Target, the siderophore-interacting protein C-terminal domain-containing protein from Microbacterium: MTVSTDSPLFLFAGDSSDVPYVQATLERLPVDAFGHVFLEVATSVQIQSLRRPEGMSVHWLCRTDVGVDATMSPRGARLEAATRAWLSEWMCGSDSGPRIIWIGATTIPAMSRLHDEIHHHHAG

Starting nanobody, numbered sequentially along the chain rather than by an antibody scheme: QVQLVETGGGLVQAGGSLRLSCAASGNDVFINDMGWYRQAPGKQRELVAAIYGNGRTDYADSVQGRFTISRDNAKNAVYLQMNSLTPEDTAVYFCNAEFFPYVVTTGLQEYWGQGTQVTVSS

This is the structural model for those sequences.
Amino acid sequence: MTVSTDSPLFLFAGDSSDVPYVQATLERLPVDAFGHVFLEVATSVQIQSLRRPEGMSVHWLCRTDVGVDATMSPRGARLEAATRAWLSEWMCGSDSGPRIIWIGATTIPAMSRLHDEIHHHHAG
Amino acid sequence: QVQLVETGGGLVQAGGSLRLSCAASGNDVFINDMGWYRQAPGKQRELVAAIYGNGRTDYADSVQGRFTISRDNAKNAVYLQMNSLTPEDTAVYFCNAEFFPYVVTTGLQEYWGQGTQVTVSS
């Protein structure tokens, strides 16, 4: 199926507290929606199946490393890193297609700052 | 920034049909959901029909089977085919759109049309 050239690229970035909102929103998106979801959780037991369009990739970011010496990253660290990598990939190239970016986990200072940073540089 | 242009209202005899149209436009927005609400004098506005970004539809029980909502995504237009009309369908019909602003969004936002009068005579 060919995706419309007017379709936006979606990003949803949040933590476990944002899952109900993200789930509800994914279910309302067009069937050909394309984009990425980053959801930070403490451990893999919080990972859950989300109904979504095929083009919406969900990436669960566990604060606890799998396997050897489990070290818990600070809240928001993995989420911020993933989100900034995404912005570097999709916002700084010659591709000027439209973007819809939702930043959750705003009780975490790093994510609140990221939200404000994007808003001030890109919102019209 | 979102504009809704409604057409197709008017006077019709009971048992007749009307087709409402609404086109949405706006800069830097993605129109996700569209629908029709109605308000009769002295009553609260109620949902008539909605069509979501994923193509799913909802209808009020009172119009199920008689009304059909459809959408043209290329035009950001929504249509309401109203068949077997009765005087109880008399109301102002409002187009509604829910959209995401580009770039950073707080979620879906909504905008309402000005309304178009539908009057069904007995």

All structures and outcomes described here come from computed predictions, and no affinity was measured.

## Candidate 1: D33P

D33P was predicted to make the binder far less sticky toward the target than the starting design. D33, in CDR1, had formed a salt bridge with R28 on a target helix, and with proline there the complex could no longer be modelled with confidence. Proline removes the negative charge and also restricts the backbone, so either effect could have been responsible.

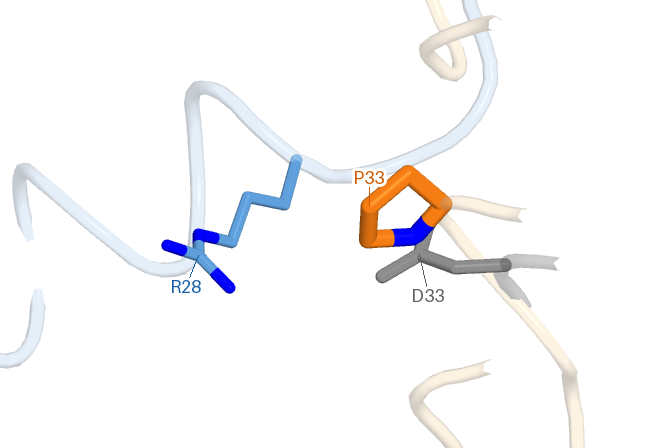
D33P beside target R28, with the old side chain in gray, the new one in orange and target residues in blue. These views use one predicted model apiece and draw its polar contacts as dashes; only those that persist from model to model count as bonds in the text.

## Candidate 2: F100L

Once F100L was made, the predicted interaction was severely undermined. The ring of F100, in CDR3, had rested against target F10, T25, L29 and I100, a largely hydrophobic patch where strands meet a helix. The leucine variant had no reliable placement on the target. Leucine is hydrophobic too, which suggests that the patch needed the size or flat shape of the ring.

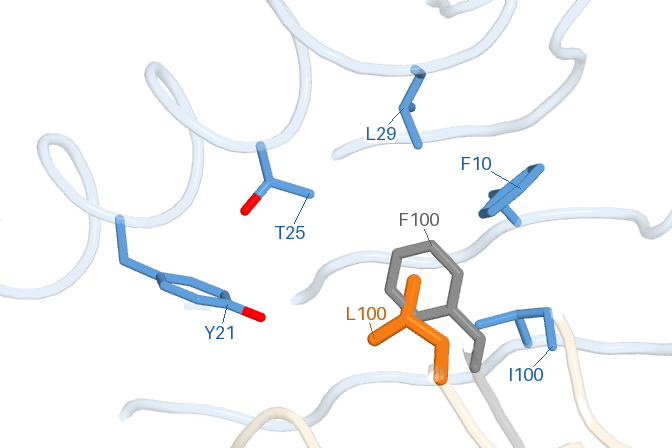
F100L with target F10, Y21, T25, L29 and I100.

## Candidate 3: V104I/E110D

V104I/E110D, both in CDR3, made the binder bind worse in the prediction. Isoleucine at 104 lay against the same helical target residues as valine had: H115, I118 and H119. Position 110 made no lasting contact as either acid. Elsewhere, binder V103 gained a backbone hydrogen bond with target R99, while binder N54 lost one with target R28. These small shifts did not clearly explain the loss or tie it to either change.

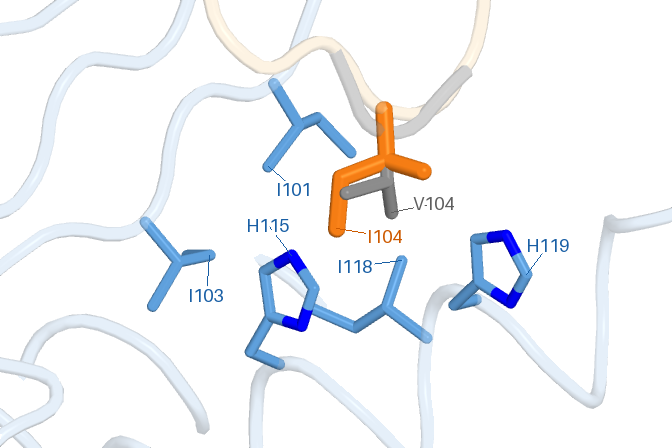
V104I with target I101, I103, H115, I118 and H119.

## Candidate 4: N32L

Against the starting design, N32L likely won on predicted binding, and it became the current lead. The CDR1 asparagine had donated a hydrogen bond to the backbone of target R28. Leucine instead packed against R28 and L29, while binder F100 gave up its own contact with L29. Covering L29 and the nonpolar stem of the arginine was apparently worth more than the hydrogen bond, for which water could compete.

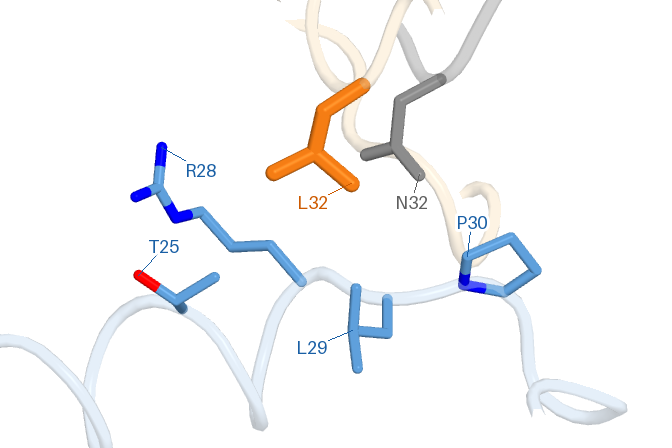
N32L with target T25, R28, L29 and P30.

## Candidate 5: L32E

For L32E, the computed result was a large loss of binding relative to the current lead. Where leucine had nestled against target R28 and L29, glutamate left the binder without a convincing binding position. An acid might seem a natural partner for R28, but binder D33 and E98 already filled that role. Another negative charge probably crowded them and sat poorly against the hydrophobic L29.

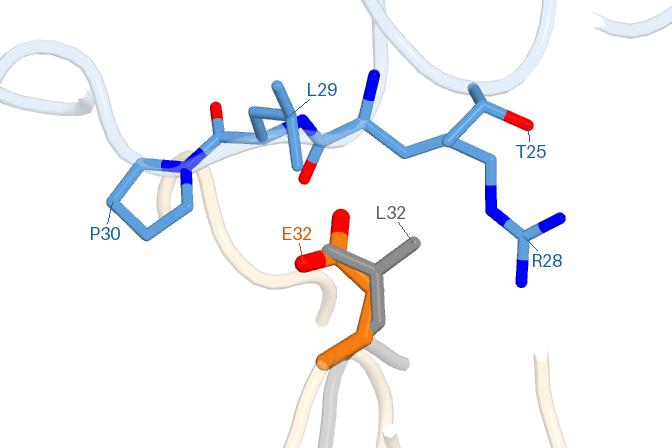
L32E with target T25, R28, L29 and P30.

## Candidate 6: G107V

G107V left the binder about as sticky as the current lead in the prediction, and it was not kept. This CDR3 position only grazed target Y21 and W102, whether glycine or valine. Binder L108 gained packing against Y21 while binder T105 lost its packing against W102, a trade that may have evened out.

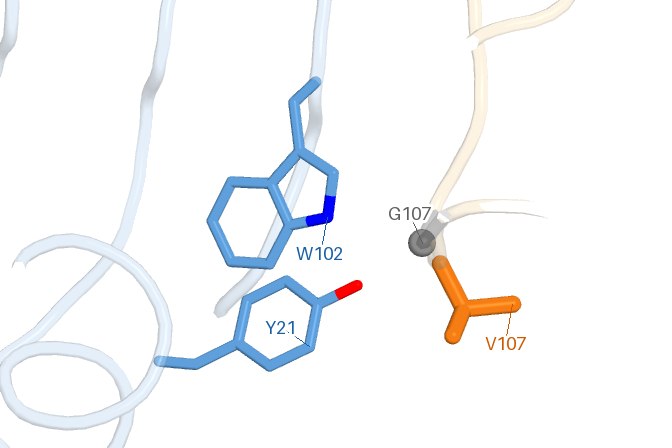
G107V with target Y21 and W102.

## Candidate 7: G53M/V104H

With G53M/V104H in place, the modelled interaction was badly undermined. G53, in CDR2, had made a backbone-to-backbone hydrogen bond with target R28, and V104 had packed against target I101, H115, I118 and H119. No trustworthy complex emerged for the variant. Methionine may have been too bulky for so close a backbone approach, and histidine too polar beside the isoleucines, but their effects could not be separated.

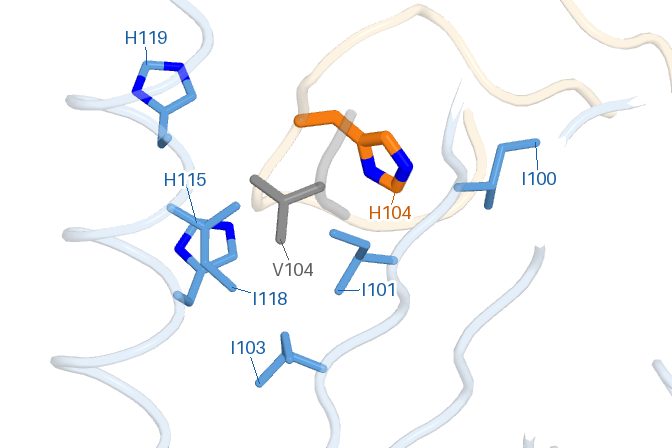
V104H, with the variant laid onto the earlier design's pose, among target I100, I101, I103, H115, I118 and H119.

## Candidate 8: Y52H/T105Y

Y52H/T105Y was expected to make the binder bind far worse. Histidine at CDR2 position 52 still leaned on target R28, as tyrosine had. The larger difference lay in CDR3, where T105 had paired its backbone with target I101 and I103 and packed against W102. Tyrosine lost these contacts, instead hydrogen bonding to target T106 and touching both that residue and H115. Binder V103 also lost its backbone bond and packing with I101. Disrupted pairing with the target strand was the likeliest cause, although Y52H may have contributed.

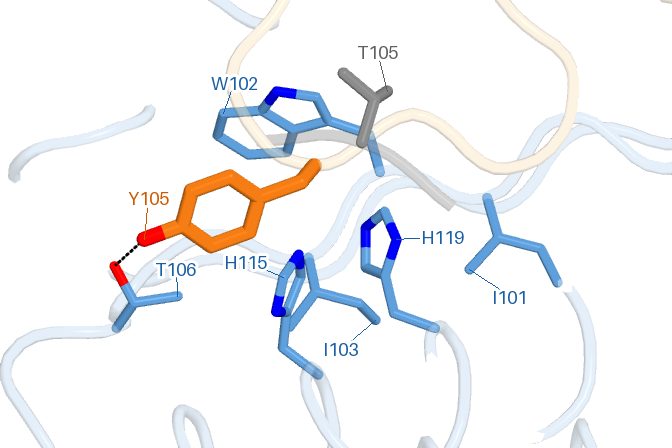
T105Y with target I101, W102, I103, T106, H115 and H119.

## Candidate 9: L32I/L108Y

Against the current lead, L32I/L108Y likely lost by a wide margin on predicted binding. Isoleucine at 32 kept the contact with target R28 but no longer reached L29, perhaps because it branches closer to the backbone than leucine. In CDR3, tyrosine at 108 kept the backbone hydrogen bond to target Y21 and added packing against it. The missing L29 contact was a plausible cost, but neither change was tested alone.

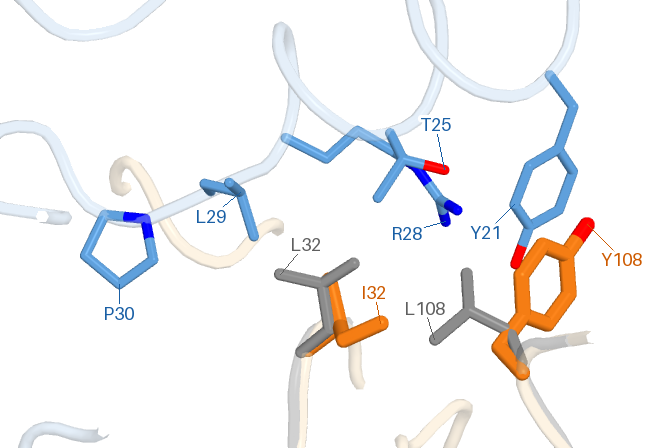
L32I and L108Y with target Y21, T25, R28, L29 and P30.

## Candidate 10: Y52D/G53S

The modelled outcome for Y52D/G53S was a large loss of binding relative to the current lead. Aspartate at 52 gave up the tyrosine's packing against target R28 and formed no stable contact despite its complementary charge. Serine at 53 hydrogen bonded to the R28 backbone and touched target P30, in place of the glycine's backbone-to-backbone bond.

Binder N54 lost its bonds to the backbones of target E27 and R28, contacting P30 and the backbone of V31 instead, and binder D33 stopped packing against R28. Together, the changes seemed to slide CDR2 off the helix toward the following loop.

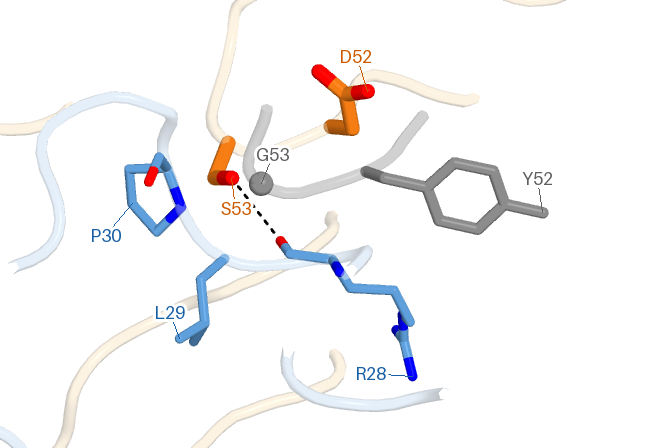
Y52D and G53S with target R28, L29 and P30.

## Candidate 11: Y52F/V103G

Y52F/V103G rendered the binder stickier in the prediction, and both changes were carried forward in the new lead. Phenylalanine at 52 packed against target R28 as tyrosine had, so the hydroxyl appeared dispensable. Glycine at 103 gave up the valine's packing against target I101 and H122, but kept the backbone hydrogen bond with I101 and added one with R99.

Glycine's flexibility may have let CDR3 lie more snugly along the target strand. However, the R99 bond had also appeared in candidate 3 without a gain, and neither change here could be credited individually.

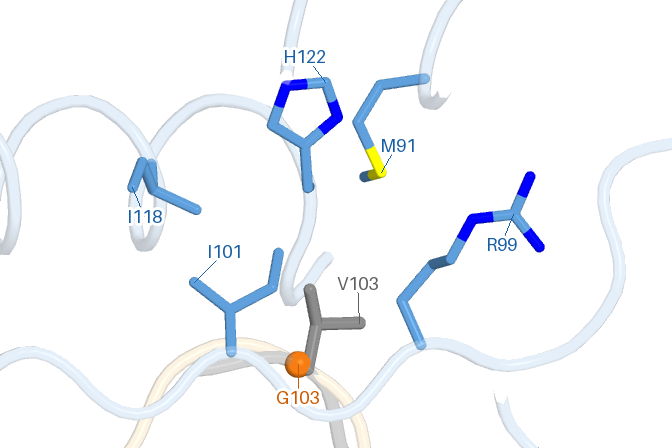
V103G with target M91, R99, I101, I118 and H122.

## Candidate 12: V104Y

After V104Y, the predicted interaction stayed about as strong as in the current lead, which kept its valine. Valine had packed against target I103, H115, I118 and H119. Tyrosine held on to I118 but otherwise reached toward L87, M91 and I101. The site evidently had room for a ring, and the new hydrophobic contacts seemed only to make up for the old.

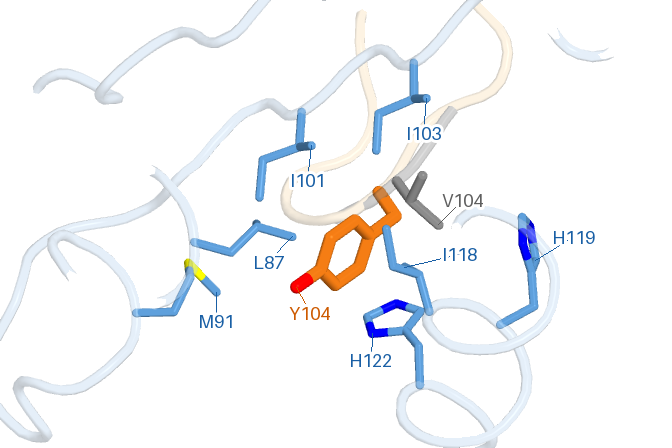
V104Y with target L87, M91, I101, I103, I118, H119 and H122.

## Candidate 13: F52V/Y102W

F52V/Y102W made the binder bind worse, according to the prediction. Valine at 52 still touched target R28, though binder N54 no longer packed against it. In CDR3, Y102 had lain against target P98 and I100, whereas tryptophan retained only P98. A smaller cover for the arginine or a poorer fit of the larger ring could each have accounted for the decline.

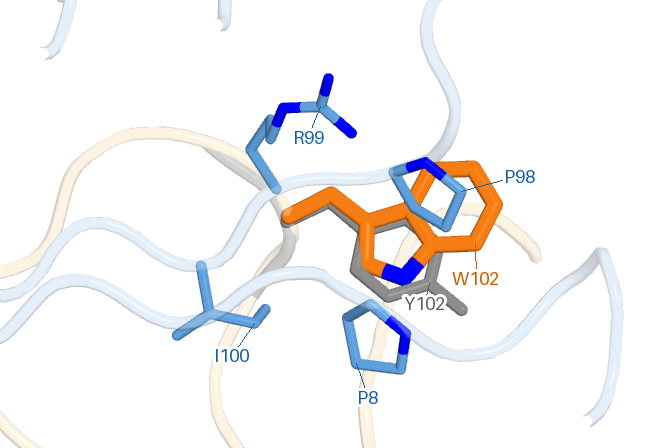
Y102W with target P8, P98, R99 and I100.

## Candidate 14: G53A/T106V

Against the current lead, G53A/T106V likely lost on computed binding. Alanine at 53 touched target P30 but lacked the glycine's backbone bond with R28, and binder N54 lost its backbone bond with R28 too. At binder position 106 in CDR3, valine preserved the threonine's backbone hydrogen bond to target W102. The lost contacts pointed toward G53A, resembling the shift seen with serine there, although a cost from T106V could not be excluded.

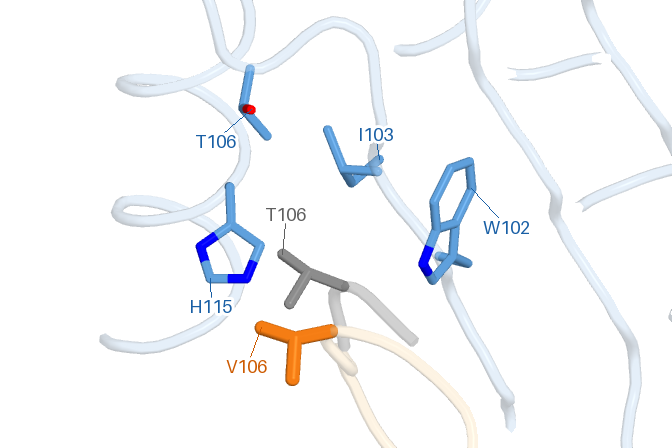
Binder T106V with target W102, I103, T106 and H115.

## Candidate 15: R56K

For R56K, the predicted result was rough parity in binding with the current lead, and the change was not adopted. The CDR2 arginine had only brushed target E27, and lysine made no persistent contact. Exchanging one positive side chain for another at the rim probably left little to gain or lose.

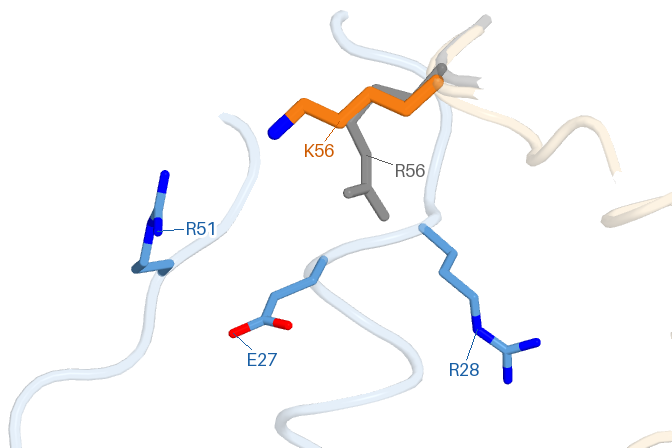
R56K with target E27, R28 and R51.

## Overall result

The best design was candidate 11, carrying N32L/Y52F/V103G. It had a confidently modelled interface and was predicted to bind far better than the starting nanobody.

Final sequence: QVQLVETGGGLVQAGGSLRLSCAASGNDVFILDMGWYRQAPGKQRELVAAIFGNGRTDYADSVQGRFTISRDNAKNAVYLQMNSLTPEDTAVYFCNAEFFPYGVTTGLQEYWGQGTQVTVSS

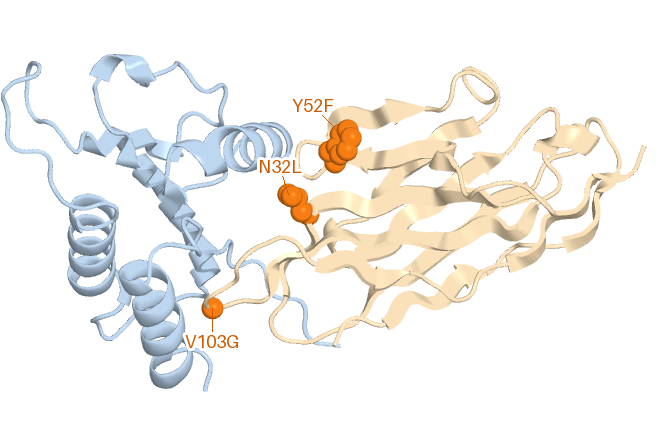
The whole final complex, with the target in pale blue, the binder in pale orange and the side chains that differ from the start as orange spheres.

## What the target wants

The predictions favored a binder that surrounded target R28, with acids at D33 and E98, a hydrophobic ring at 52, and G53 and N54 bonding to the nearby target backbone. Leucine at binder position 32, covering target R28 and L29, was the only change that gave a predicted gain on its own. Proline at 33 and glutamate at 32 were strongly disfavored, and every candidate that replaced G53 fared worse, though each carried another change as well.

The target's hydrophobic face was best served by aromatic side chains: binder F30 against P8, F10, P30 and I100, binder F100 against F12, T25 and I100, and binder Y102 against P98 and I100. Leucine was a poor substitute at 100.

Finally, the predictions favored CDR3 backbone pairing along target R99 to I103, through binder G103 and T105, with binder T106 bonding to target W102 and binder L108 to target Y21. Valine or tyrosine suited binder position 104, while 56 and 107 tolerated the changes tried without benefit. The modelled results argued against bulky replacements that could disturb the backbone bonds at 53 or 105, even where the new side chain offered contacts of its own.